Student: The target is a phage protein from Enterobacteriaceae: MTHTVTRLLPEAFERLAAIKAKYPDMKHTALVGELLKESVSLTPFDNVKGVAEGSKAIRITTGQLELLKAQSAVAGCSMIQVLSAKVHQLADKLEV

The starting nanobody, numbered sequentially along its chain, is: EVQLVESGGGLVQPGGSLTLSCAASGFTLDIIVEAWYRQAPGKKRELVAGITLRGREIYMDSVKGRFTISRDNAKNSVYLQMNSLRAEDTAVYYCARVVDDPDEDLFKTHWGQGTLVTVSS

A model of the two together, with the target as the first chain:
């Protein structure tokens, strides 16, 4: 299984760690898989302020990255914005 | 290496209060979440409360309104104020820190040794 990196905005990275704290036995690849199942409602203008500053790298498989790229293209938003929104939505559902 | 030492556990009557403390020492890592877990006999360890670097607080449903997590950065310490204690709160309580560790599975959890809380008449 080949791995690469993608990035999260800083607050989303913290919330991902909170999800991991709630489910400490969940493997990282499985957690990213759950994120990619989240459907988020974004427009191209929803989040431009947190783009590069303080972003954090996370591991992702090349197959998962290709899925995220496709989701990003459909949304018209960068991968970092799409994935960060998915983190916030899942974290809201899990109350973390 | 970070070492986590819990204190403040003990025997308390139902309805009582107890404050747990967690002091950290050793090399400081990129800490993302500071948390309290508990483990009752025969059960899995579960998250009780957490606080993120930016101050977001997380509580399990059964302790909301009764427990409060807090942090004192100057003392490198985290606290759990437990009020209105019930028999089902009896467990070994562990403090933990979730850190950003790119050499591991991204997030690594450092665990304390645990402190026993017994809620009994």
């Amino acid at each position: 299984m080949t791995h690469t990196v993608t990035r999260l905005l800083p607050e989303a990275f913290e919330r991902l760690a909170a999800i991991k704290a709630k489910y400490p036995d969940m493997k990282h690849t499985a957690l990213v898989g759950e994120l990619l199942k989240e459907s988020v409602s974004l427009t191209p203008f929803d989040n431009v302020k947190g783009v590069a500053e303080g972003s954090k790298a996370i591991r992702i498989t090349t197959g998962q990255l290709e899925l995220l790229k496709a989701q990003s293209a459909v949304a018209g938003c960068s991968m970092i914005q799409v994935l960060s929104a998915k983190v916030h939505q899942l974290a809201d559902k899990l109350e973390v | 290496e970070v070492q986590l030492v819990e204190s403040g556990g003990g025997l308390v009557q139902p309805g009582g209060s107890l404050t747990l403390s967690c002091a950290a020492s050793g090399f400081t890592l990129d800490i993302i979440v500071e948390a309290w877990y508990r483990q009752a006999p025969g059960k899995k360890r579960e998250l009780v409360a957490g606080i993120t670097l930016r101050g977001r607080e997380i509580y399990m449903d059964s302790v909301k309104g009764r427990f409060t997590i807090s942090r004192d950065n100057a003392k490198n310490s985290v606290y759990l104020q437990m009020n209105s204690l019930r028999a089902e709160d009896t467990a070994v309580y562990y403090c933990a820190r979730v850190v950003d560790d790119p050499d591991e599975d991204l997030f690594k959890t450092h665990w304390g040794q645990g402190t026993l809380v017994t809620v009994s008449s």

Tutor: Every structure and binding effect we discuss is computed, not measured.

Student: Is the Thr52Arg+Arg56Asp mutant predicted to bind more tightly than the start?

Tutor: No, predicted binding is weaker, so the start remains the current lead. In CDR2, Arg52 trades threonine's hydrogen bond to target Glu14 for a salt bridge, but sits near the like-charged target Arg15. Asp56 loses arginine's hydrogen bond to the backbone of target Val96. Either cost could outweigh the new bridge.

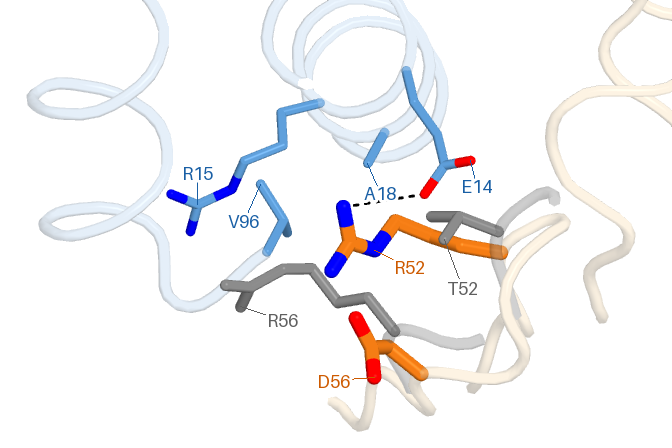
Thr52Arg+Arg56Asp, with old side chains in gray, new ones in orange, and target Glu14, Arg15, Ala18 and Val96 in blue. Dashes in these pictures mark polar contacts in a single prediction; the discussion ignores those that don't recur across predictions.

Student: Is binding gained or reduced with Asp30Glu+Ile31Val?

Tutor: Gained, by prediction, and this becomes the current lead. Neither old CDR1 residue has a lasting target contact, nor does Val31, but Glu30 forms a salt bridge with target Lys56. Glutamate's extra methylene probably supplies the reach.

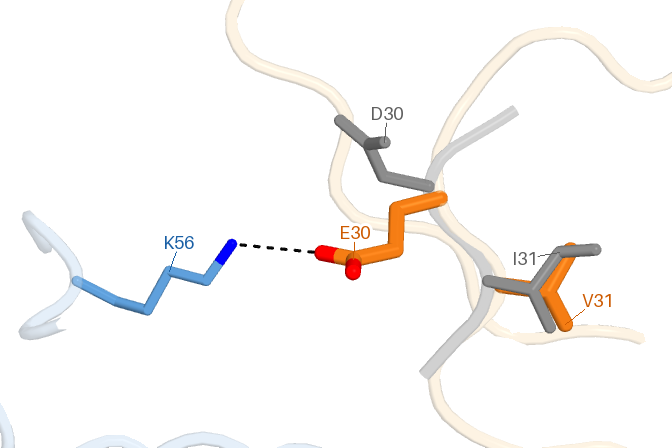
Asp30Glu+Ile31Val beside target Lys56.

Student: Is binding preserved with Ile32Val+Arg56His?

Tutor: No, it is predicted to fall sharply. Val32 keeps isoleucine's contacts with target Phe13, Glu14 and Ala17, but His56 only grazes the target and loses the hydrogen bond to its Val96. Two salt bridges also disappear: binder Arg54 to target Glu14, and binder Lys64 to target Glu95. These wider losses may explain the drop.

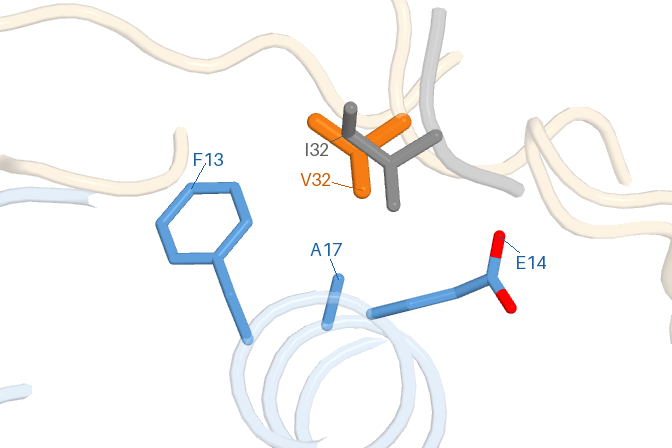
Ile32Val with target Phe13, Glu14 and Ala17.

Student: Does Asp100Tyr+Phe107Pro bind more tightly than the current lead?

Tutor: No, predicted binding is far weaker. In the current lead's CDR3, Asp100 touches target Phe13, while Phe107 lies against target Phe13, Leu16, Ala17 and Lys20. The mutant cannot be placed reliably, so its contacts are unknown. Proline may empty that patch and distort the loop, though tyrosine could contribute too.

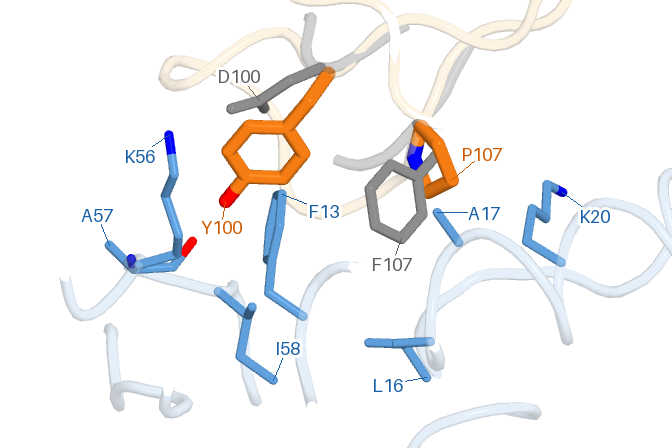
Asp100Tyr+Phe107Pro laid onto the earlier pose, with target residues including Phe13, Leu16, Ala17 and Lys20.

Student: Does Ile58Val+Asp105Ile gain or lose binding?

Tutor: It loses predicted binding. Val58 still touches target Val96, and Ile105 still touches target His28, but it cannot keep aspartate's salt bridge with target Arg59. Binder Arg54 also loses its bridge, and binder Arg56 its hold on target Val96, so lost polar contacts are a plausible cause.

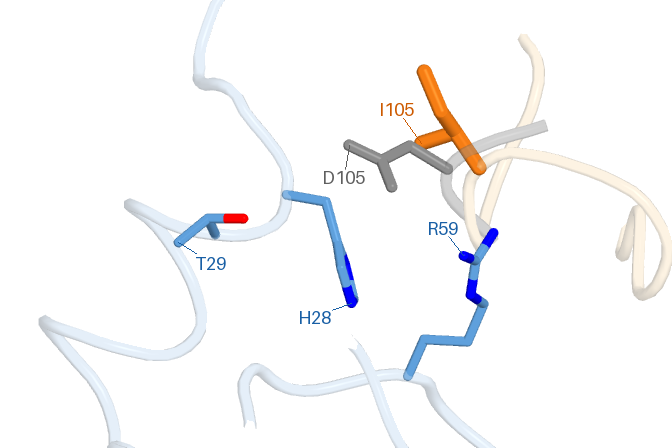
Asp105Ile with target His28, Thr29 and Arg59.

Student: Does binding survive Thr52His+Leu106Trp?

Tutor: Yes, it is essentially preserved in the model. His52 gives up threonine's hydrogen bond to target Glu14. Trp106 keeps leucine's contacts with target His28 and Ile58, and exchanges target Phe13 for Leu16, Leu31 and Val32. Broader hydrophobic contact may offset the lost bond. Neither edit is kept.

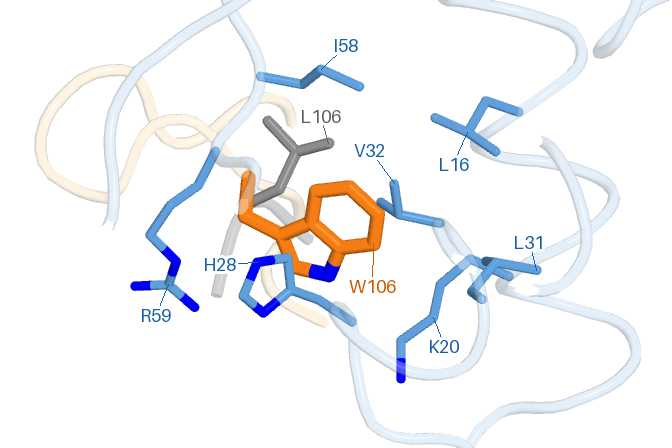
Leu106Trp with target residues including Leu16, His28, Leu31, Val32 and Ile58.

Student: Is Arg54Tyr+Leu106Trp a tighter binder than the current lead?

Tutor: No, it is predicted to be weaker. Tyr54 keeps the hydrogen bond from its backbone to target Glu14, but loses the salt bridge. This time Trp106 meets target His28, Ile58 and Arg59 without reaching the leucines, so it may compensate less.

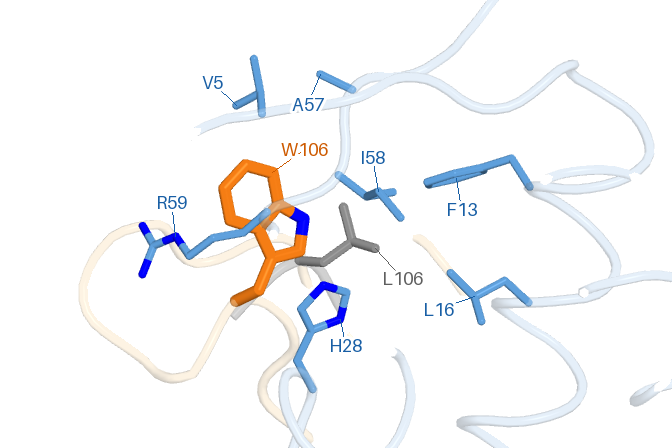
Leu106Trp with target residues including Phe13, His28, Ile58 and Arg59.

Student: Is binding gained or reduced with Glu30Tyr+Arg54Leu?

Tutor: Greatly reduced, by prediction. Tyr30 makes no lasting contact, while Leu54 still rests against target Glu14 but has no charge. The salt bridges to target Lys56 and Glu14 vanish together, which probably explains the loss.

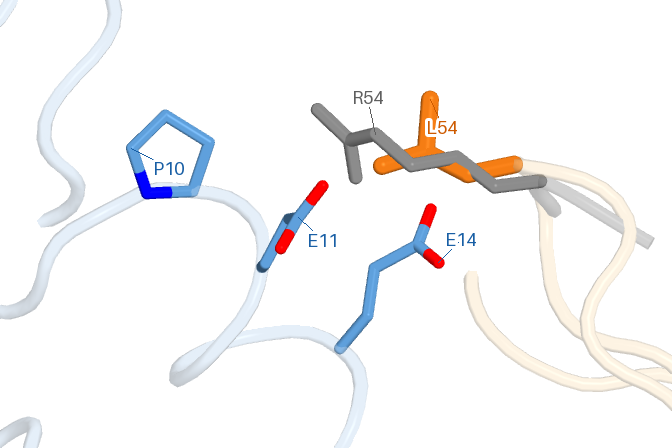
Arg54Leu with target Pro10, Glu11 and Glu14.

Student: Is binding preserved with Arg54Glu+Ile58Trp?

Tutor: No, computed binding drops steeply. Glu54 puts a negative charge beside target Glu14, presumably turning attraction into repulsion. Trp58 adds contact with target Ala18, but binder Lys64 loses its bridge to target Glu95.

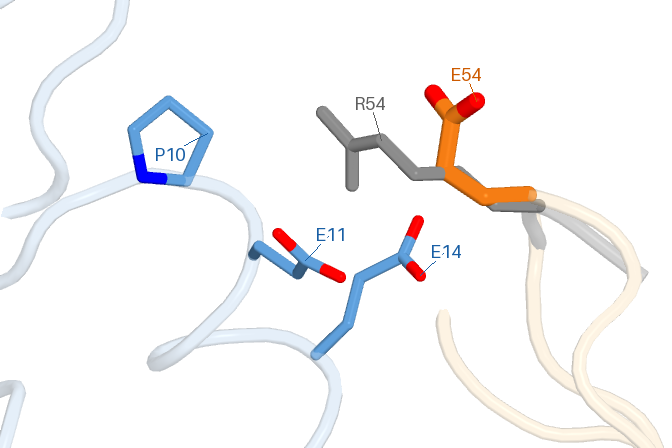
Arg54Glu with target Pro10, Glu11 and Glu14.

Student: Does Arg54Val+Asp105Glu bind more tightly than the current lead?

Tutor: No, it is expected to bind much more weakly. Val54 loses the bridge to target Glu14. Glu105, though still acidic, loses the bridge to target Arg59 and bonds to the backbone of target His28 instead. Keeping a charge does not guarantee keeping its partner.

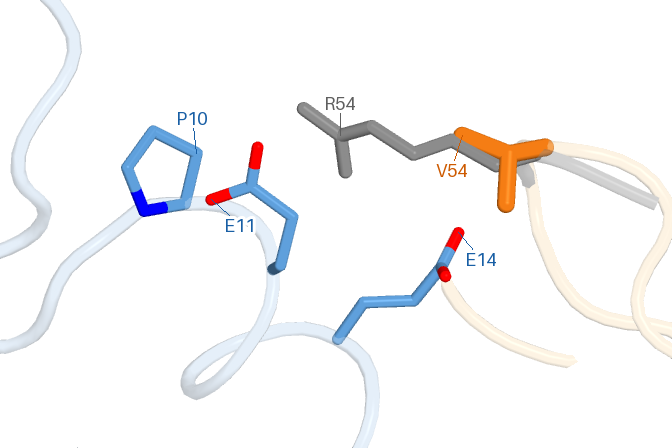
Arg54Val with target Pro10, Glu11 and Glu14.

Student: Does Asp100Glu+Thr109Ile raise or lower binding?

Tutor: It raises predicted binding, and both CDR3 edits join the current lead. Glu100 stays against target Phe13 and adds a salt bridge to target Lys56. Where threonine has no lasting contact, Ile109 meets target Lys20 and Pro24, although binder Tyr37 loses contact with that proline. Both the longer acid and the added nonpolar surface may help.

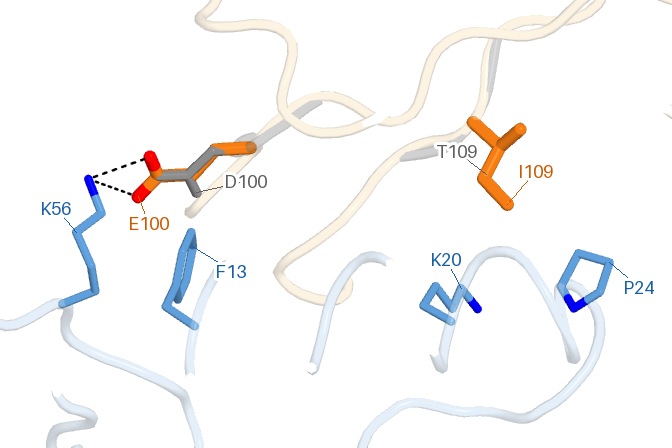
Asp100Glu+Thr109Ile with target Phe13, Lys20, Pro24 and Lys56.

Student: Is binding preserved with Asp105Phe+Leu106Asn?

Tutor: Preserved and improved, by prediction, making this the current lead. Asp105 by now touches only target His28. Phe105 instead lies against target Val5, Ala57, Ile58 and Arg59, with a backbone-to-backbone hydrogen bond to that arginine, which binder Glu104 now bridges too. Asn106 keeps only target His28 from leucine's contacts. The new hold on the target's strands probably outweighs that loss.

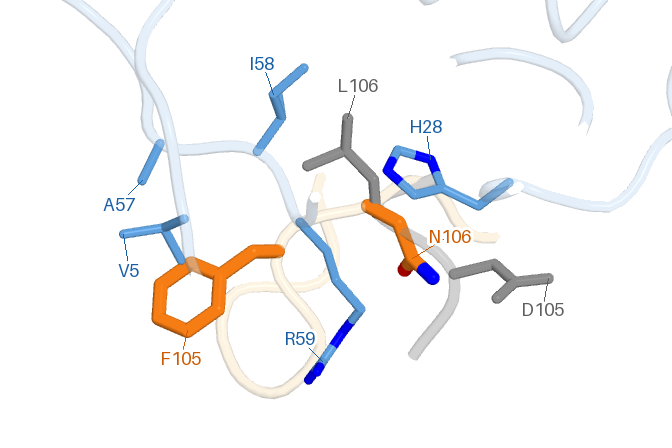
Asp105Phe+Leu106Asn, with the old binder laid onto the new pose beside target Val5, His28, Ala57, Ile58 and Arg59.

Student: Does Ile32Arg+Ile58Leu tighten binding over the current lead?

Tutor: No, predicted binding is essentially unchanged. Arg32 still touches target Phe13 and Ala17, but brings positive charge near target Lys56, whose bridge with binder Glu30 disappears. Leu58 adds target Ala18, and binder Arg56 regains its bond to target Val96, perhaps balancing the cost.

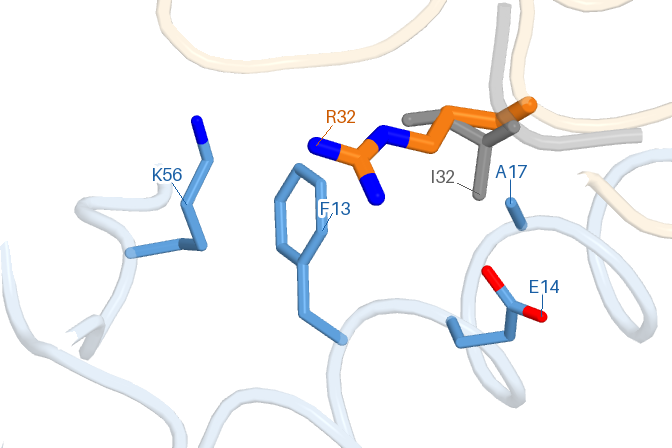
Ile32Arg with target Phe13, Glu14, Ala17 and Lys56.

Student: Is binding gained or reduced with Arg54Thr+Phe107Leu?

Tutor: Neither, in the model. Leu107 covers the same helical patch as phenylalanine, and Thr54 adds a hydrogen bond to target Glu14. In the current lead, Arg54 no longer forms a salt bridge with that glutamate, which may be why replacing it is now tolerated.

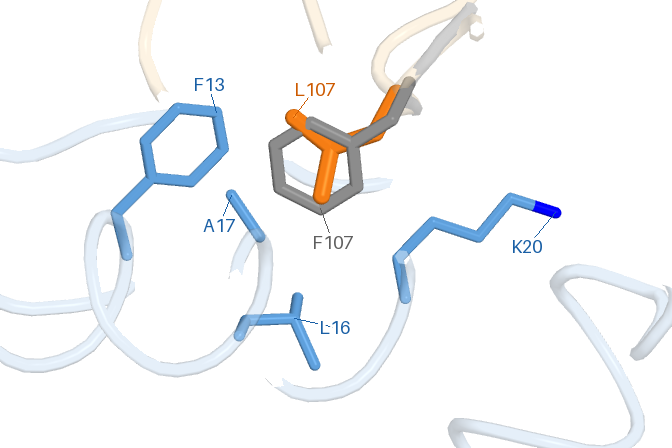
Phe107Leu with target Phe13, Leu16, Ala17 and Lys20.

Student: Does binding hold with Ile32Trp+Arg56His?

Tutor: Yes, predicted binding is about the same. Trp32 keeps target Phe13 and Glu14 but loses Ala17, and binder Glu30 loses its bridge. His56 only brushes target Val96, yet removes arginine's charge from beside target Arg15. Arg56 has no hydrogen bond to lose in the current lead, possibly making histidine less costly here.

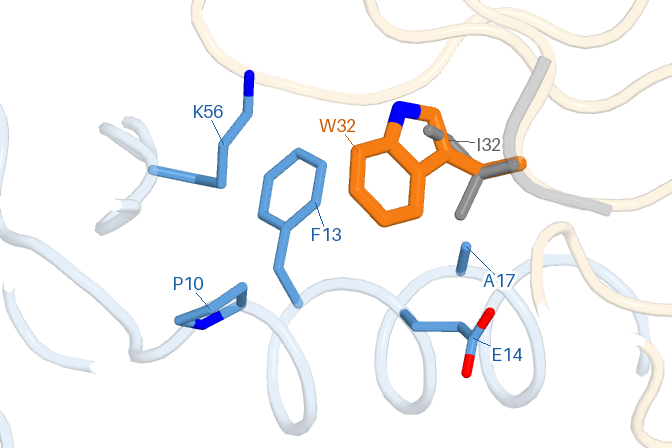
Ile32Trp with target Pro10, Phe13, Glu14, Ala17 and Lys56.

Student: Does Ile32Leu+Arg54Lys bind more tightly than the current lead?

Tutor: No, computed binding barely moves. Leu32 keeps target Phe13 and Ala17 but not Glu14. Lys54 loses the backbone hydrogen bond to target Glu14 and forms a salt bridge with target Glu11, while binder Glu30 loses its own bridge. The exchanges appear to cancel.

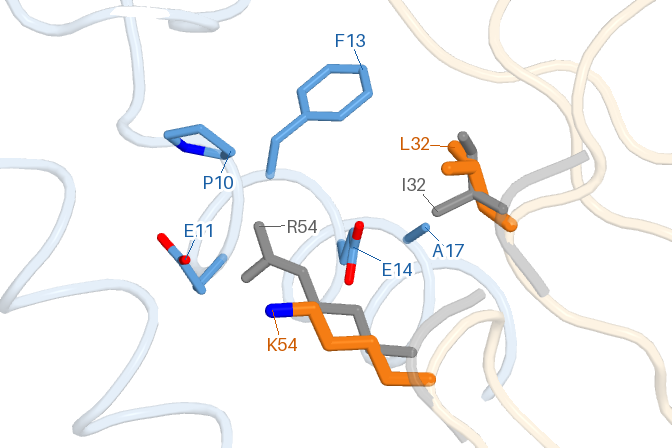
Ile32Leu+Arg54Lys with target Pro10, Glu11, Phe13, Glu14 and Ala17.

Student: Does Glu100Asp+Asn106Thr gain or lose binding?

Tutor: Neither, by prediction. Thr106 keeps target His28 and adds Arg59. Asp100 retains both the contact with target Phe13 and the bridge to target Lys56, so glutamate's extra length seems unnecessary in this setting.

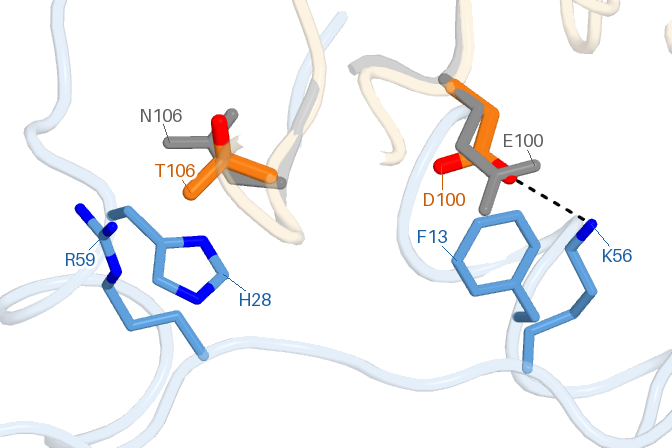
Glu100Asp+Asn106Thr with target Phe13, His28, Lys56 and Arg59.

Student: Is binding preserved with Arg56His+Phe105Leu?

Tutor: Yes, essentially preserved in the prediction. His56 again just skims target Val96. Leu105 reproduces phenylalanine's strand contacts and its backbone bond with target Arg59, suggesting that this site does not need an aromatic ring.

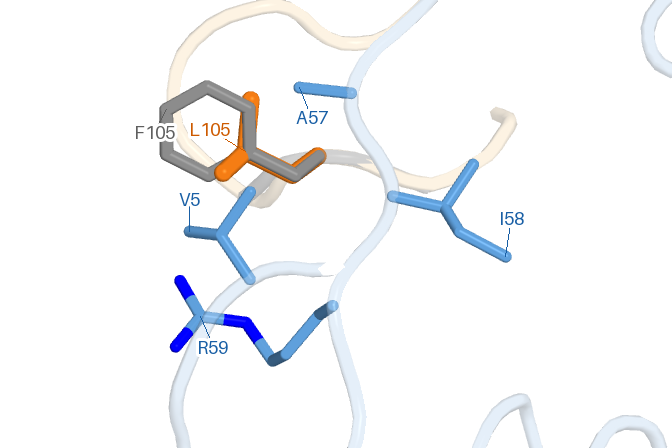
Phe105Leu with target Val5, Ala57, Ile58 and Arg59.

Student: Does Ile32Phe+Glu104Trp bind more tightly than the current lead?

Tutor: No, expected binding is about equal. Phe32 touches the same residues as isoleucine. Trp104 keeps the backbone hydrogen bond to target Arg59 and rests against it, perhaps making up for the lost salt bridge. Binder Glu30 loses its bridge, while binder Arg56 regains target Val96.

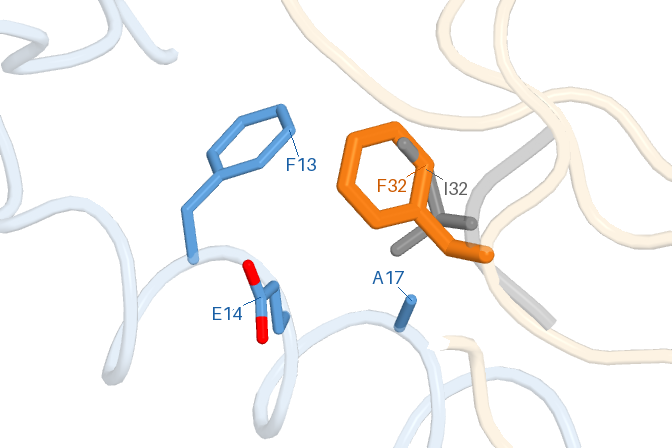
Ile32Phe with target Phe13, Glu14 and Ala17.

Student: Which design is best overall?

Tutor: The one carrying Asp30Glu+Ile31Val+Asp100Glu+Asp105Phe+Leu106Asn+Thr109Ile. It is predicted to bind far better than the start, with a confidently modelled interface. Its sequence is: EVQLVESGGGLVQPGGSLTLSCAASGFTLEVIVEAWYRQAPGKKRELVAGITLRGREIYMDSVKGRFTISRDNAKNSVYLQMNSLRAEDTAVYYCARVVEDPDEFNFKIHWGQGTLVTVSS

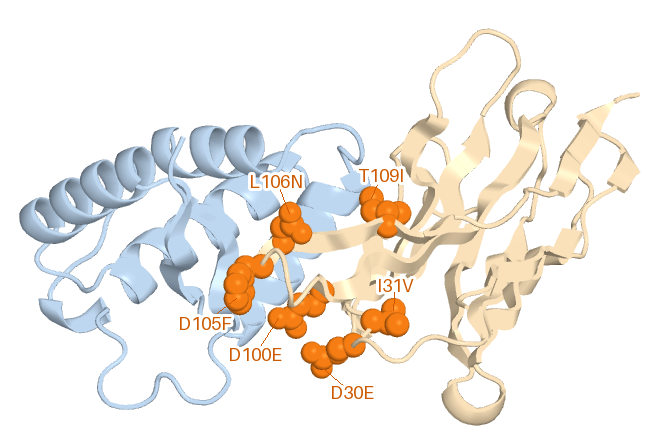
The final complex, with the target pale blue, the binder pale orange, and side chains that differ from the start as orange spheres.

Student: What does this target want from a binder?

Tutor: The edits come in pairs, so individual roles are inferences. The predictions favor hydrophobic CDR3 side chains: phenylalanine or leucine at 105 against the target's strands, either one at 107 against its helix, and isoleucine at 109 by target Lys20 and Pro24. The strand contact appears with asparagine or threonine at binder 106; Ile105 beside Leu106 does not make it.

They also favor acids at binder 30 and 100 near target Lys56, though the bridge from 30 seems dispensable once 100 has one. Binder 54 suits arginine near target Glu11 and Glu14, with lysine or threonine tolerated in the final setting. There, binder 32 accepts varied large side chains against target Phe13.

They argue against proline at 107 together with tyrosine at 100, against acidic or hydrophobic residues at 54, and against giving up CDR2's salt bridges and hydrogen bonds without gaining contacts in return.